A protein helix that exposes aliphatic side chains beside a carboxylate sets a binder two tasks: it must cover the nonpolar surface closely, and it must do so without leaving the charge buried and unpaired. A 113-residue nanobody (VHH) faced this problem near the N terminus of a bacterial YbjN domain-containing protein. All structures and binding outcomes described here were computed, not measured.

Target sequence: MNNLLWDLVAVTTTSWAADADSGVVWAGEFDGRRGVRLVQDCRDATTVWFETGDITLRFDAHLFGRTDDVDLQRRFLKFNHKSWPVAVSFDRREDVYLTGRIPAAAVDADMLGVIVGAIHDGVERLFPHCLAAARRGRETSR

Starting nanobody: DVQLQASGGGSVQAGGSLRLSCVASQNLPDNSILGWYRQVPGSQRERVALIEKDTTVYAGSVEGRFTISRDNAKNSIYLQMNNLKPEDSAVYYCRAGNKNDYWGQGTQVTVSS

Predicted complex (target, then binder):
């Protein structure tokens, strides 16, 4: 059950969407989650979802579709070695996400900014490699 | 410790208006998240409206009908409720949160059809 953490996420993300200089173009709710849409350079946008629990804040953003490219997967593991607060992971369908969880007690507005910044930068660093791997897969499957 | 006193509830016919008030016993920091929640018996409290500085957030069921506002000089927050519906009937609680979490004691709103 969310109380103060949900309220903090809601007001903070709403304030970013109202700020033309934030790089956030939308904030809202869907299916019990709080979302923000970030402008990107490597692609049009990234949507970050926040989910508040009793003990943790969870957050994720979709990076790419399923990949079997081993070199790309190794790149994800190398990214994870140095990254915080997000890591690359697969969901149930094996789509690629940037995800993380941190203790609810550690969250303030500045930490929410760190999370969104880490996702923005992770997408900028990784998405072009995802595209390159997908092109290699199409070329070799001919 | 901060004490919150909610008032302004009452009975009105559907389509009517009420204004709820909540007075804090001390100044609240500008970065406090202030809000109104409501509860019907047997249900969990649900969020109605939030305010922090100039940012407001509303539940979808009240957006366009309810307005939250703050008067720092009077240590007060308000909820203007217009076009009230029977499903708005509940005990309304004000809340102030930052590091500490303070609740008002509630004020009953009853909307008859």
């Amino acid at each position: 059950m969310n109380n103060l953490l949900w309220d903090l996420v809601a007001v903070t993300t709403t304030s970013w969407a109202a700020d033309a200089d934030s790089g956030v173009v939308w904030a809202g709710e869907f299916d019990g989650r709080r979302g923000v849409r970030l402008v990107q350079d490597c692609r049009d946008a990234t949507t970050v979802w926040f989910e508040t629990g009793d003990i943790t804040l969870r957050f994720d953003a979709h990076l790419f579709g399923r990949t079997d490219d081993v070199d790309l997967q190794r790149r994800f593991l190398k990214f994870n070695h140095k990254s915080w607060p997000v890591a690359v992971s697969f969901d149930r369908r094996e789509d690629v996400y940037l995800t993380g969880r941190i203790p609810a007690a550690a969250v303030d507005a500045d930490m929410l900014g760190v999370i969104v910044g880490a996702i923005h930068d992770g997408v900028e660093r990784l998405f072009p490699h995802c595209l390159a791997a997908a092109r290699r897969g199409r070329e070799t499957s001919r | 410790d901060v004490q919150l006193q909610a008032s302004g509830g009452g009975s009105v016919q559907a389509g009517g208006s009420l204004r709820l008030s909540c007075v804090a016993s001390q100044n609240l920091p500008d970065n406090s998240i202030l809000g109104w929640y409501r509860q019907v018996p047997g249900s969990q409290r649900e969020r109605v409206a939030l305010i922090e500085k100039d940012t407001t957030v509303y539940a979808g069921s009240v957006e366009g009908r309810f307005t939250i506002s703050r008067d720092n000089a009077k240590n007060s927050i308000y909820l203007q409720m217009n076009n009230l519906k029977p499903e708005d009937s509940a005990v309304y609680y004000c809340r102030a949160g930052n590091k500490n979490d303070y609740w008002g004691q509630g004020t009953q709103v009853t909307v008859s059809s």

Residues were numbered sequentially along each chain, without an antibody numbering scheme. In the starting model, binder Ile33, Leu50, Glu52, Thr55 and Val57 surrounded target Val11. Target Asp7 formed salt bridges with binder Arg47 and Arg95 and a hydrogen bond with binder Tyr37. All mutations were in the nanobody, and each mutant was made from and compared with the best design so far, termed the template.

## Mutant 1

With p.Arg95Tyr in place, the target was predicted to be engaged far worse than by the template. Arg95, in CDR3, had lain against target Leu4 and paired with target Asp7. Tyrosine could not supply that charge, a possible cause of the loss, but no reliable pose emerged to show its contacts. The starting design remained the template.

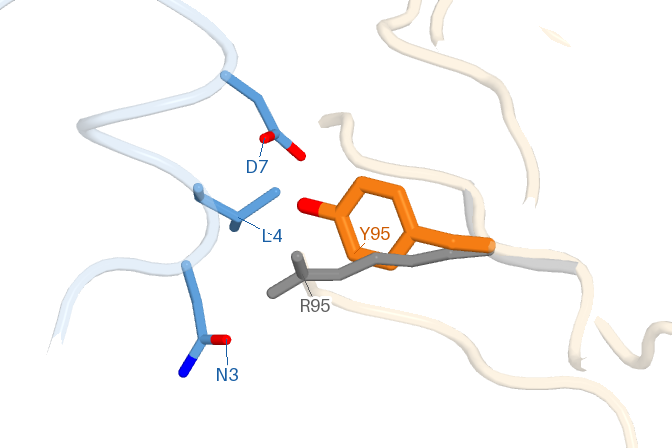
Overlay of p.Arg95Tyr on the template pose near target Asn3, Leu4 and Asp7, with the old side chain gray, the new one orange and target residues blue. In every panel, a dashed line is a polar contact in that particular model; the description keeps to bonds found in a majority of the models.

## Mutant 2

The substitution set p.Glu52Tyr/p.Val57Ser greatly underperformed the template in the predictions. Both CDR2 residues had touched target Val11, and Val57 also reached target Ala10 and Thr14. Serine may have weakened this largely nonpolar contact, but the mutant could not be placed with confidence and the two effects were inseparable.

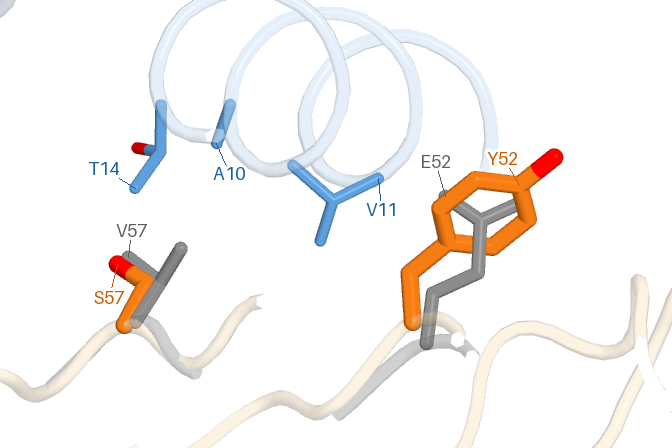
Overlay of p.Glu52Tyr/p.Val57Ser on the template pose near target Ala10, Val11 and Thr14.

## Mutant 3

The mutation p.Leu50Trp made the nanobody a far poorer predicted binder. Leu50, in CDR2, had rested on target Asp7 and Val11. No dependable complex was obtained, perhaps because the rigid indole could not reproduce the fit of leucine against the helix.

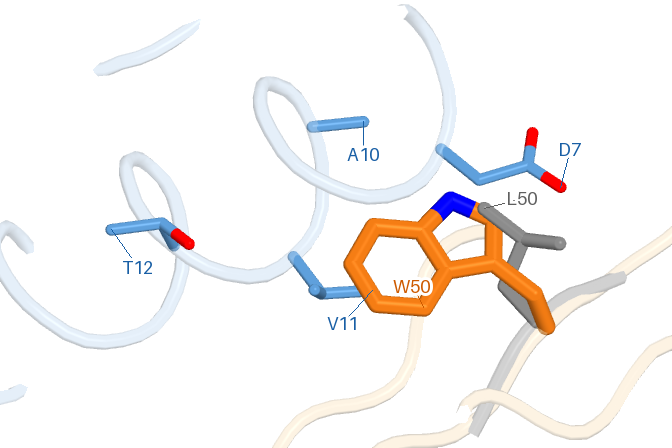
Overlay of p.Leu50Trp on the template pose near target Asp7, Ala10, Val11 and Thr12.

## Mutant 4

Next came p.Glu52Pro/p.Val57Ile/p.Gly97Asp, which sharply worsened predicted binding. Glu52 and Val57 had flanked target Val11, while Gly97 in CDR3 only grazed target Leu4. Proline could have constrained CDR2, and aspartate added negative charge to a binder facing an acidic site, but the pose was too uncertain to support either explanation.

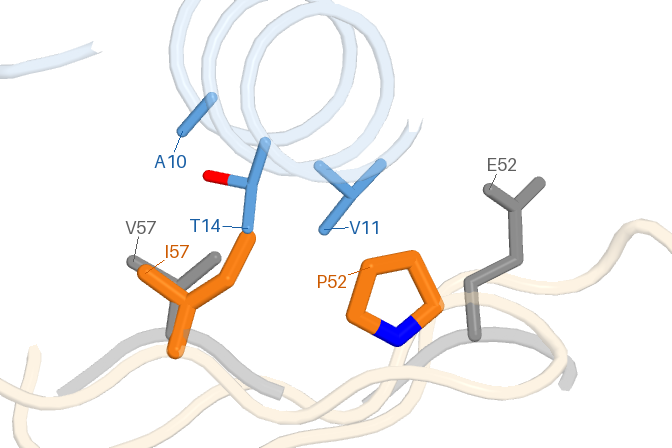
Overlay of p.Glu52Pro/p.Val57Ile on the template pose near target Ala10, Val11 and Thr14.

## Mutant 5

The combination p.Asp30Ser/p.Leu34Met/p.Thr55Glu seemed to diminish predicted affinity severely, leaving no credible pose. Of the replaced residues, only Thr55 in CDR2 had contacted the target steadily, at Val11, Thr14 and Ser15. A longer, charged side chain may have suited that neutral patch poorly, although indirect effects of the CDR1 mutations were not excluded.

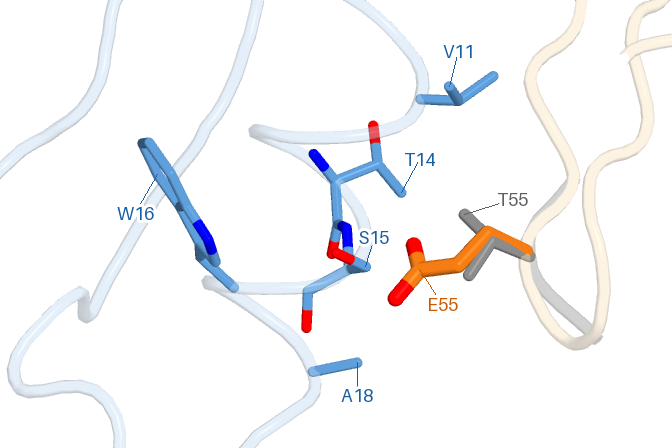
Overlay of p.Thr55Glu on the template pose near target Val11, Thr14 and Ser15.

## Mutant 6

With p.Leu50Tyr, modelled engagement of the target fell far below that of the template. Nothing well defined replaced the leucine contacts with target Asp7 and Val11. Like the indole, the flat phenol ring probably matched this surface badly.

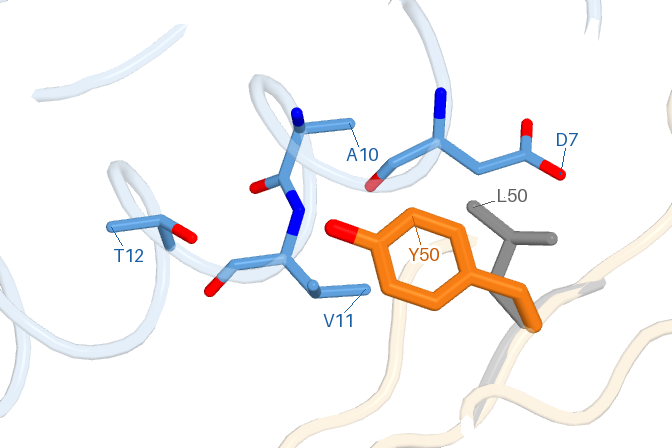
Overlay of p.Leu50Tyr on the template pose near target Asp7, Ala10, Val11 and Thr12.

## Mutant 7

Against the template, p.Leu50Met ranked far lower in predicted binding. Methionine is nonpolar and close to leucine in volume, yet it gave no reliable arrangement over target Asp7 and Val11. This suggested that the branched shape of leucine mattered as well as its hydrophobicity.

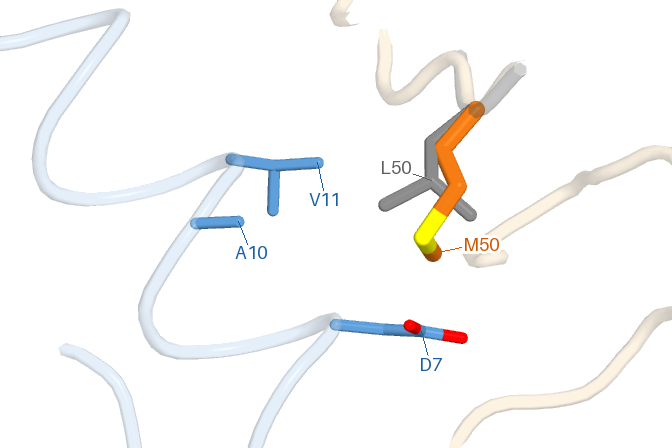
Overlay of p.Leu50Met on the template pose near target Asp7, Ala10 and Val11.

## Mutant 8

The mutation p.Ile33Leu made the nanobody bind far worse in the models. Ile33, in CDR1, had sat against target Asp7, Leu8 and Val11. Its isomer yielded no trustworthy pose, so the position of the branch may have been important, though the contacts alone did not explain so large an effect.

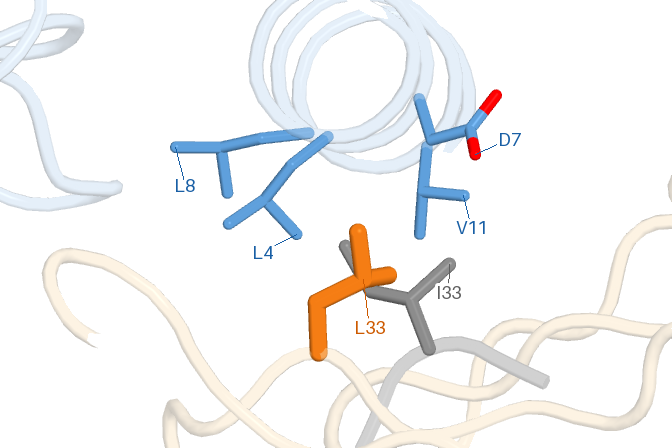
Close-up of p.Ile33Leu with target Leu4, Asp7, Leu8 and Val11.

## Mutant 9

The pair p.Leu50Ala/p.Asn100Leu greatly worsened predicted binding and left the pose unresolved. Alanine removed most of the side chain that had covered target Asp7 and Val11, whereas Asn100 in CDR3 had only brushed target Leu4. Lost packing at position 50 was plausible but was not tested separately.

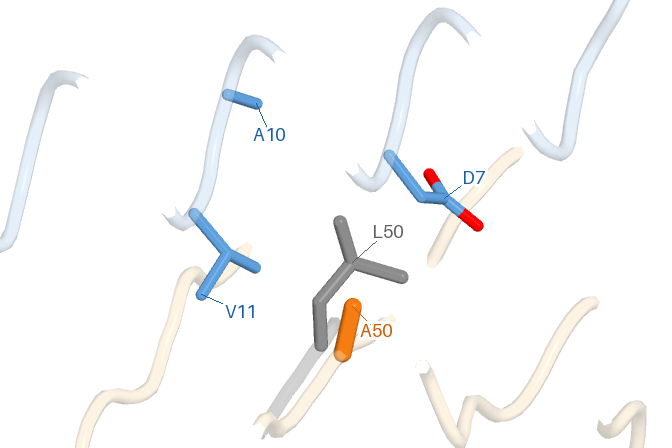
Close-up of p.Leu50Ala with target Asp7, Ala10 and Val11.

## Mutant 10

The set p.Ile33Phe/p.Thr56Val/p.Asp101Ala appeared to reduce computed affinity steeply. It put a ring where Ile33 had met target Asp7, Leu8 and Val11, and shortened CDR3 Asp101, which had touched target Leu4. Thr56 in CDR2 had scarcely reached target Thr14. No firm pose resulted, and no single cause could be assigned.

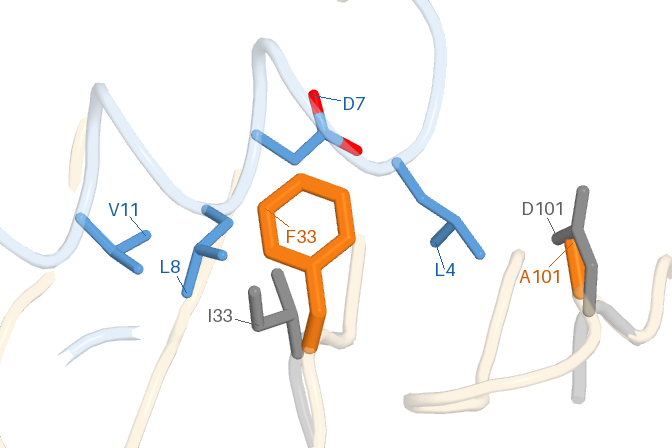
Overlay of p.Ile33Phe/p.Asp101Ala on the template pose near target Leu4, Asp7, Leu8 and Val11.

## Mutant 11

With p.Thr55Phe/p.Thr56Ile/p.Arg95Phe in place, the target was predicted to be held far less well. The mutations removed the Arg95 salt bridge to target Asp7 and enlarged both threonines near target Thr14. Added hydrophobicity apparently did not compensate, and the new contacts could not be established.

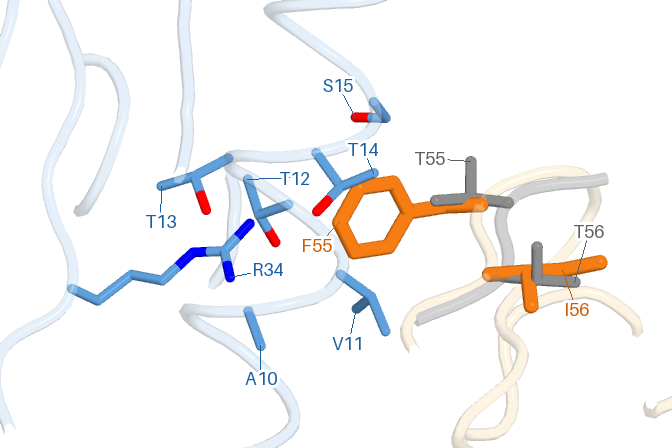
Overlay of p.Thr55Phe/p.Thr56Ile on the template pose near target Val11, Thr14 and Ser15.

## Mutant 12

The substitution p.Leu50Arg fell far short of the template in predicted binding. Arginine might in principle have paired with target Asp7, but no convincing complex formed. As with the other replacements of Leu50, a poorer fit against target Val11 was a likely reason.

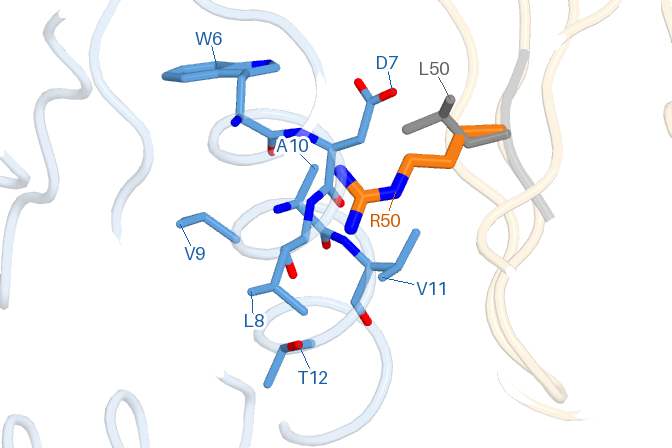
Overlay of p.Leu50Arg on the template pose near target Asp7, Ala10 and Val11.

## Mutant 13

Together, p.Glu52Gly/p.Thr55Tyr/p.Asn100Gly made the nanobody a much weaker predicted binder. Glycine removed the side chain that position 52 had laid on target Val11, and tyrosine added bulk where Thr55 had met target Val11, Thr14 and Ser15. Asn100 had been peripheral. Without a settled pose the cause remained open, and the template was still the starting design.

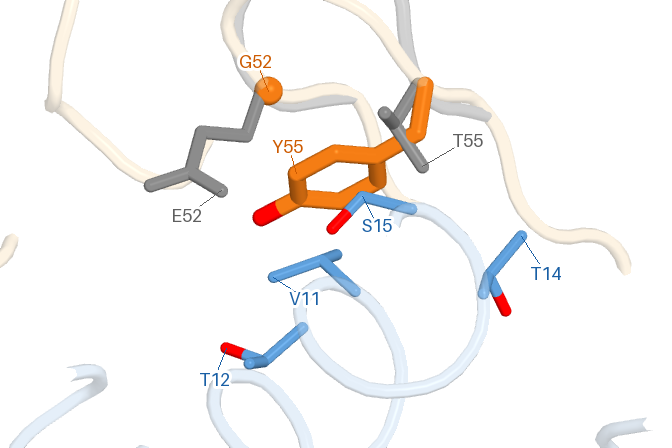
Overlay of p.Glu52Gly/p.Thr55Tyr on the template pose near target Val11, Thr12, Thr14 and Ser15.

## Mutant 14

Next came p.Arg95Tyr/p.Gly97Ser/p.Asn100Gly, which greatly improved predicted binding and became the template. Tyr95 gave up the salt bridge to target Asp7 and lay across target Leu4 and Leu8. Ser97 met target Leu8, and Gly100 made no persistent contact.

The nanobody also shifted on the target. Binder Asn31 gained a hydrogen bond to target Asp110, Ile33 exchanged target Asp7 for Ala109, and Tyr37 reached target Leu4. Binder Arg47 left target Trp6, and Glu52 moved from target Val11 to Thr12. Because p.Arg95Tyr alone had been strongly unfavorable, the gain required at least one of the other mutations, which may have let CDR3 settle with the ring over both leucines.

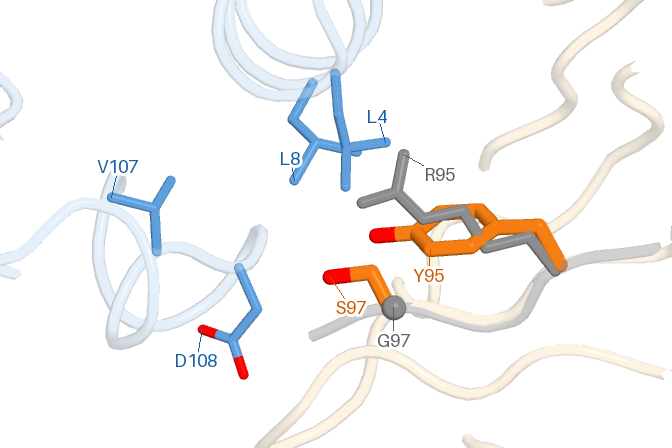
Close-up of p.Arg95Tyr/p.Gly97Ser with target Leu4, Leu8, Val107 and Asp108, with the previous binder laid onto the new pose.

## Mutant 15

The mutation p.Tyr95Val seemed to diminish predicted affinity drastically, and no reliable pose remained. Valine was presumably too short to span target Leu4 and Leu8 as the ring had done. Tyr95 was retained.

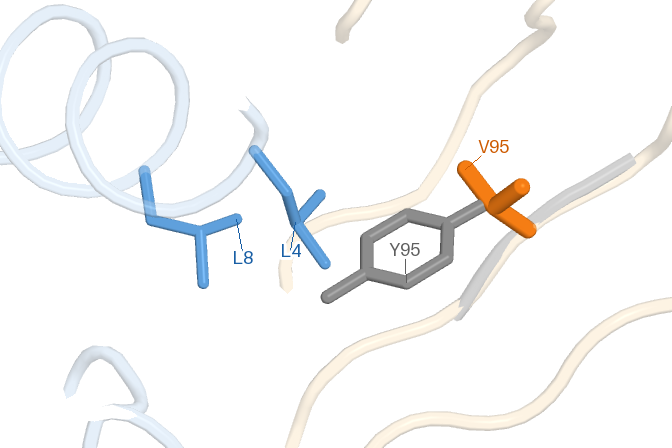
Overlay of p.Tyr95Val on the template pose near target Leu4 and Leu8.

## Mutant 16

With p.Glu52Gln/p.Ser97Lys in place, the target was predicted to be engaged better than by the template, and both mutations were carried forward. Glu52 had touched and hydrogen-bonded to target Thr12, whereas Gln52 rested on target Val11 and hydrogen-bonded to target Ser15. Lys97 kept the contact with target Leu8, added one with Asp108, and donated hydrogen bonds to the target backbone at Ala105 and Val107. Its long chain and terminal amine appeared suited to crossing a nonpolar surface toward backbone carbonyls, but the contribution of each mutation was not isolated.

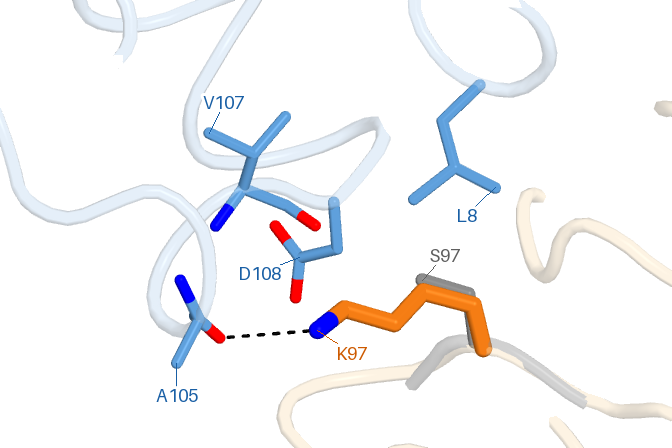
Close-up of p.Ser97Lys with target Leu8, Ala105, Val107 and Asp108.

## Mutant 17

The substitution p.Gln52Tyr outperformed the template in predicted binding and replaced it. The hydrogen bond to target Ser15 was lost, but the ring covered target Val11, Thr12, Ser15 and Ala109, suggesting that broader packing outweighed it. Tyr52 had also been present in the unfavorable mutant 2, where it was accompanied by Ser57 and the original CDR3.

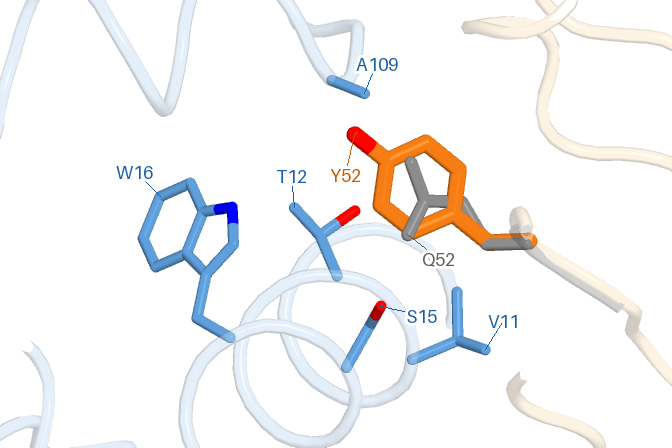
Close-up of p.Gln52Tyr with target Val11, Thr12, Ser15, Trp16 and Ala109.

## Mutant 18

The mutation p.Tyr52Phe left predicted binding about the same. Phenylalanine preserved the contacts with target Val11, Thr12, Ser15 and Ala109, implying that the ring mattered and the hydroxyl added little. The template kept Tyr52.

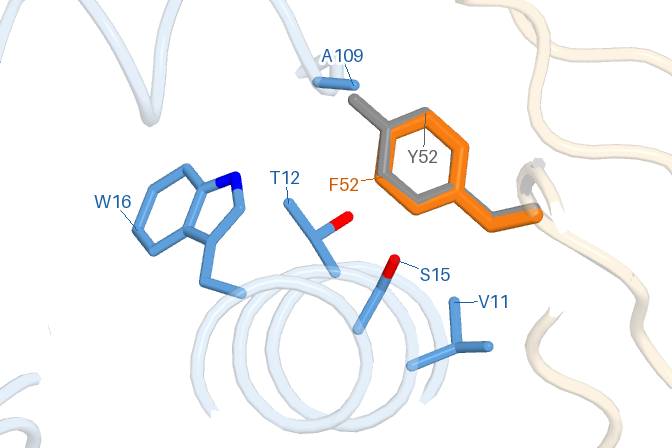
Close-up of p.Tyr52Phe with target Val11, Thr12, Ser15, Trp16 and Ala109.

## Final design and requirements of the site

Mutant 17 was the best design overall. It differed from the start by p.Glu52Tyr/p.Arg95Tyr/p.Gly97Lys/p.Asn100Gly, had a confidently modelled interface, and was predicted to bind far better.

Final nanobody: DVQLQASGGGSVQAGGSLRLSCVASQNLPDNSILGWYRQVPGSQRERVALIYKDTTVYAGSVEGRFTISRDNAKNSIYLQMNNLKPEDSAVYYCYAKNKGDYWGQGTQVTVSS

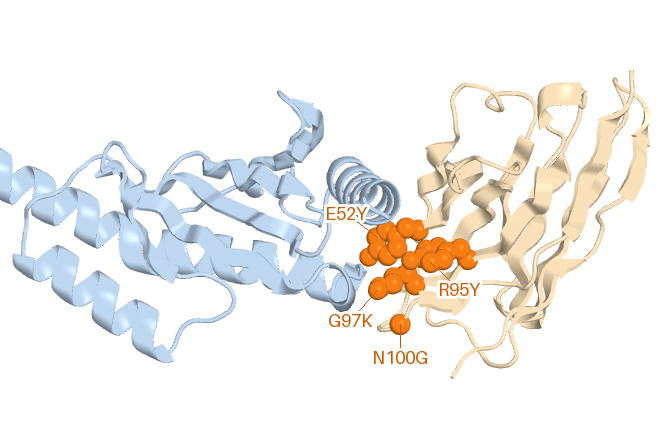
The final complex, with the target pale blue, the binder pale orange and side chains differing from the start as orange spheres.

The predictions favored a binder that covered the nonpolar face of the target helix at Leu4, Leu8 and Val11 and extended to target residues 105–110. At binder position 95 they favored tyrosine over the two leucines, though only alongside the changes at 97 and 100. At position 52 they favored an aromatic ring, tyrosine or phenylalanine, between target Val11 and Ala109. Lysine at 97, introduced with a second mutation, supplied hydrogen bonds to the target backbone.

Binder Ile33, Leu50 and Val57 provided branched aliphatic packing around target Val11. Hydrogen bonds joined binder Tyr37 to target Asp7, binder Thr55 to target Ser15, binder Asn31 to target Asp110, and the backbone of binder Lys99 to target Asp108. The original salt bridge from position 95 proved dispensable in the shifted pose.

The predictions disfavored valine at 95 and every tested replacement of Ile33 or Leu50, even conservative ones. Bulky or acidic residues at 55 were also disfavored, though only ever in combination. Positions 33, 50 and 55 were varied only before the pose shifted, so the models supported keeping their original side chains without establishing that no alternative could fit.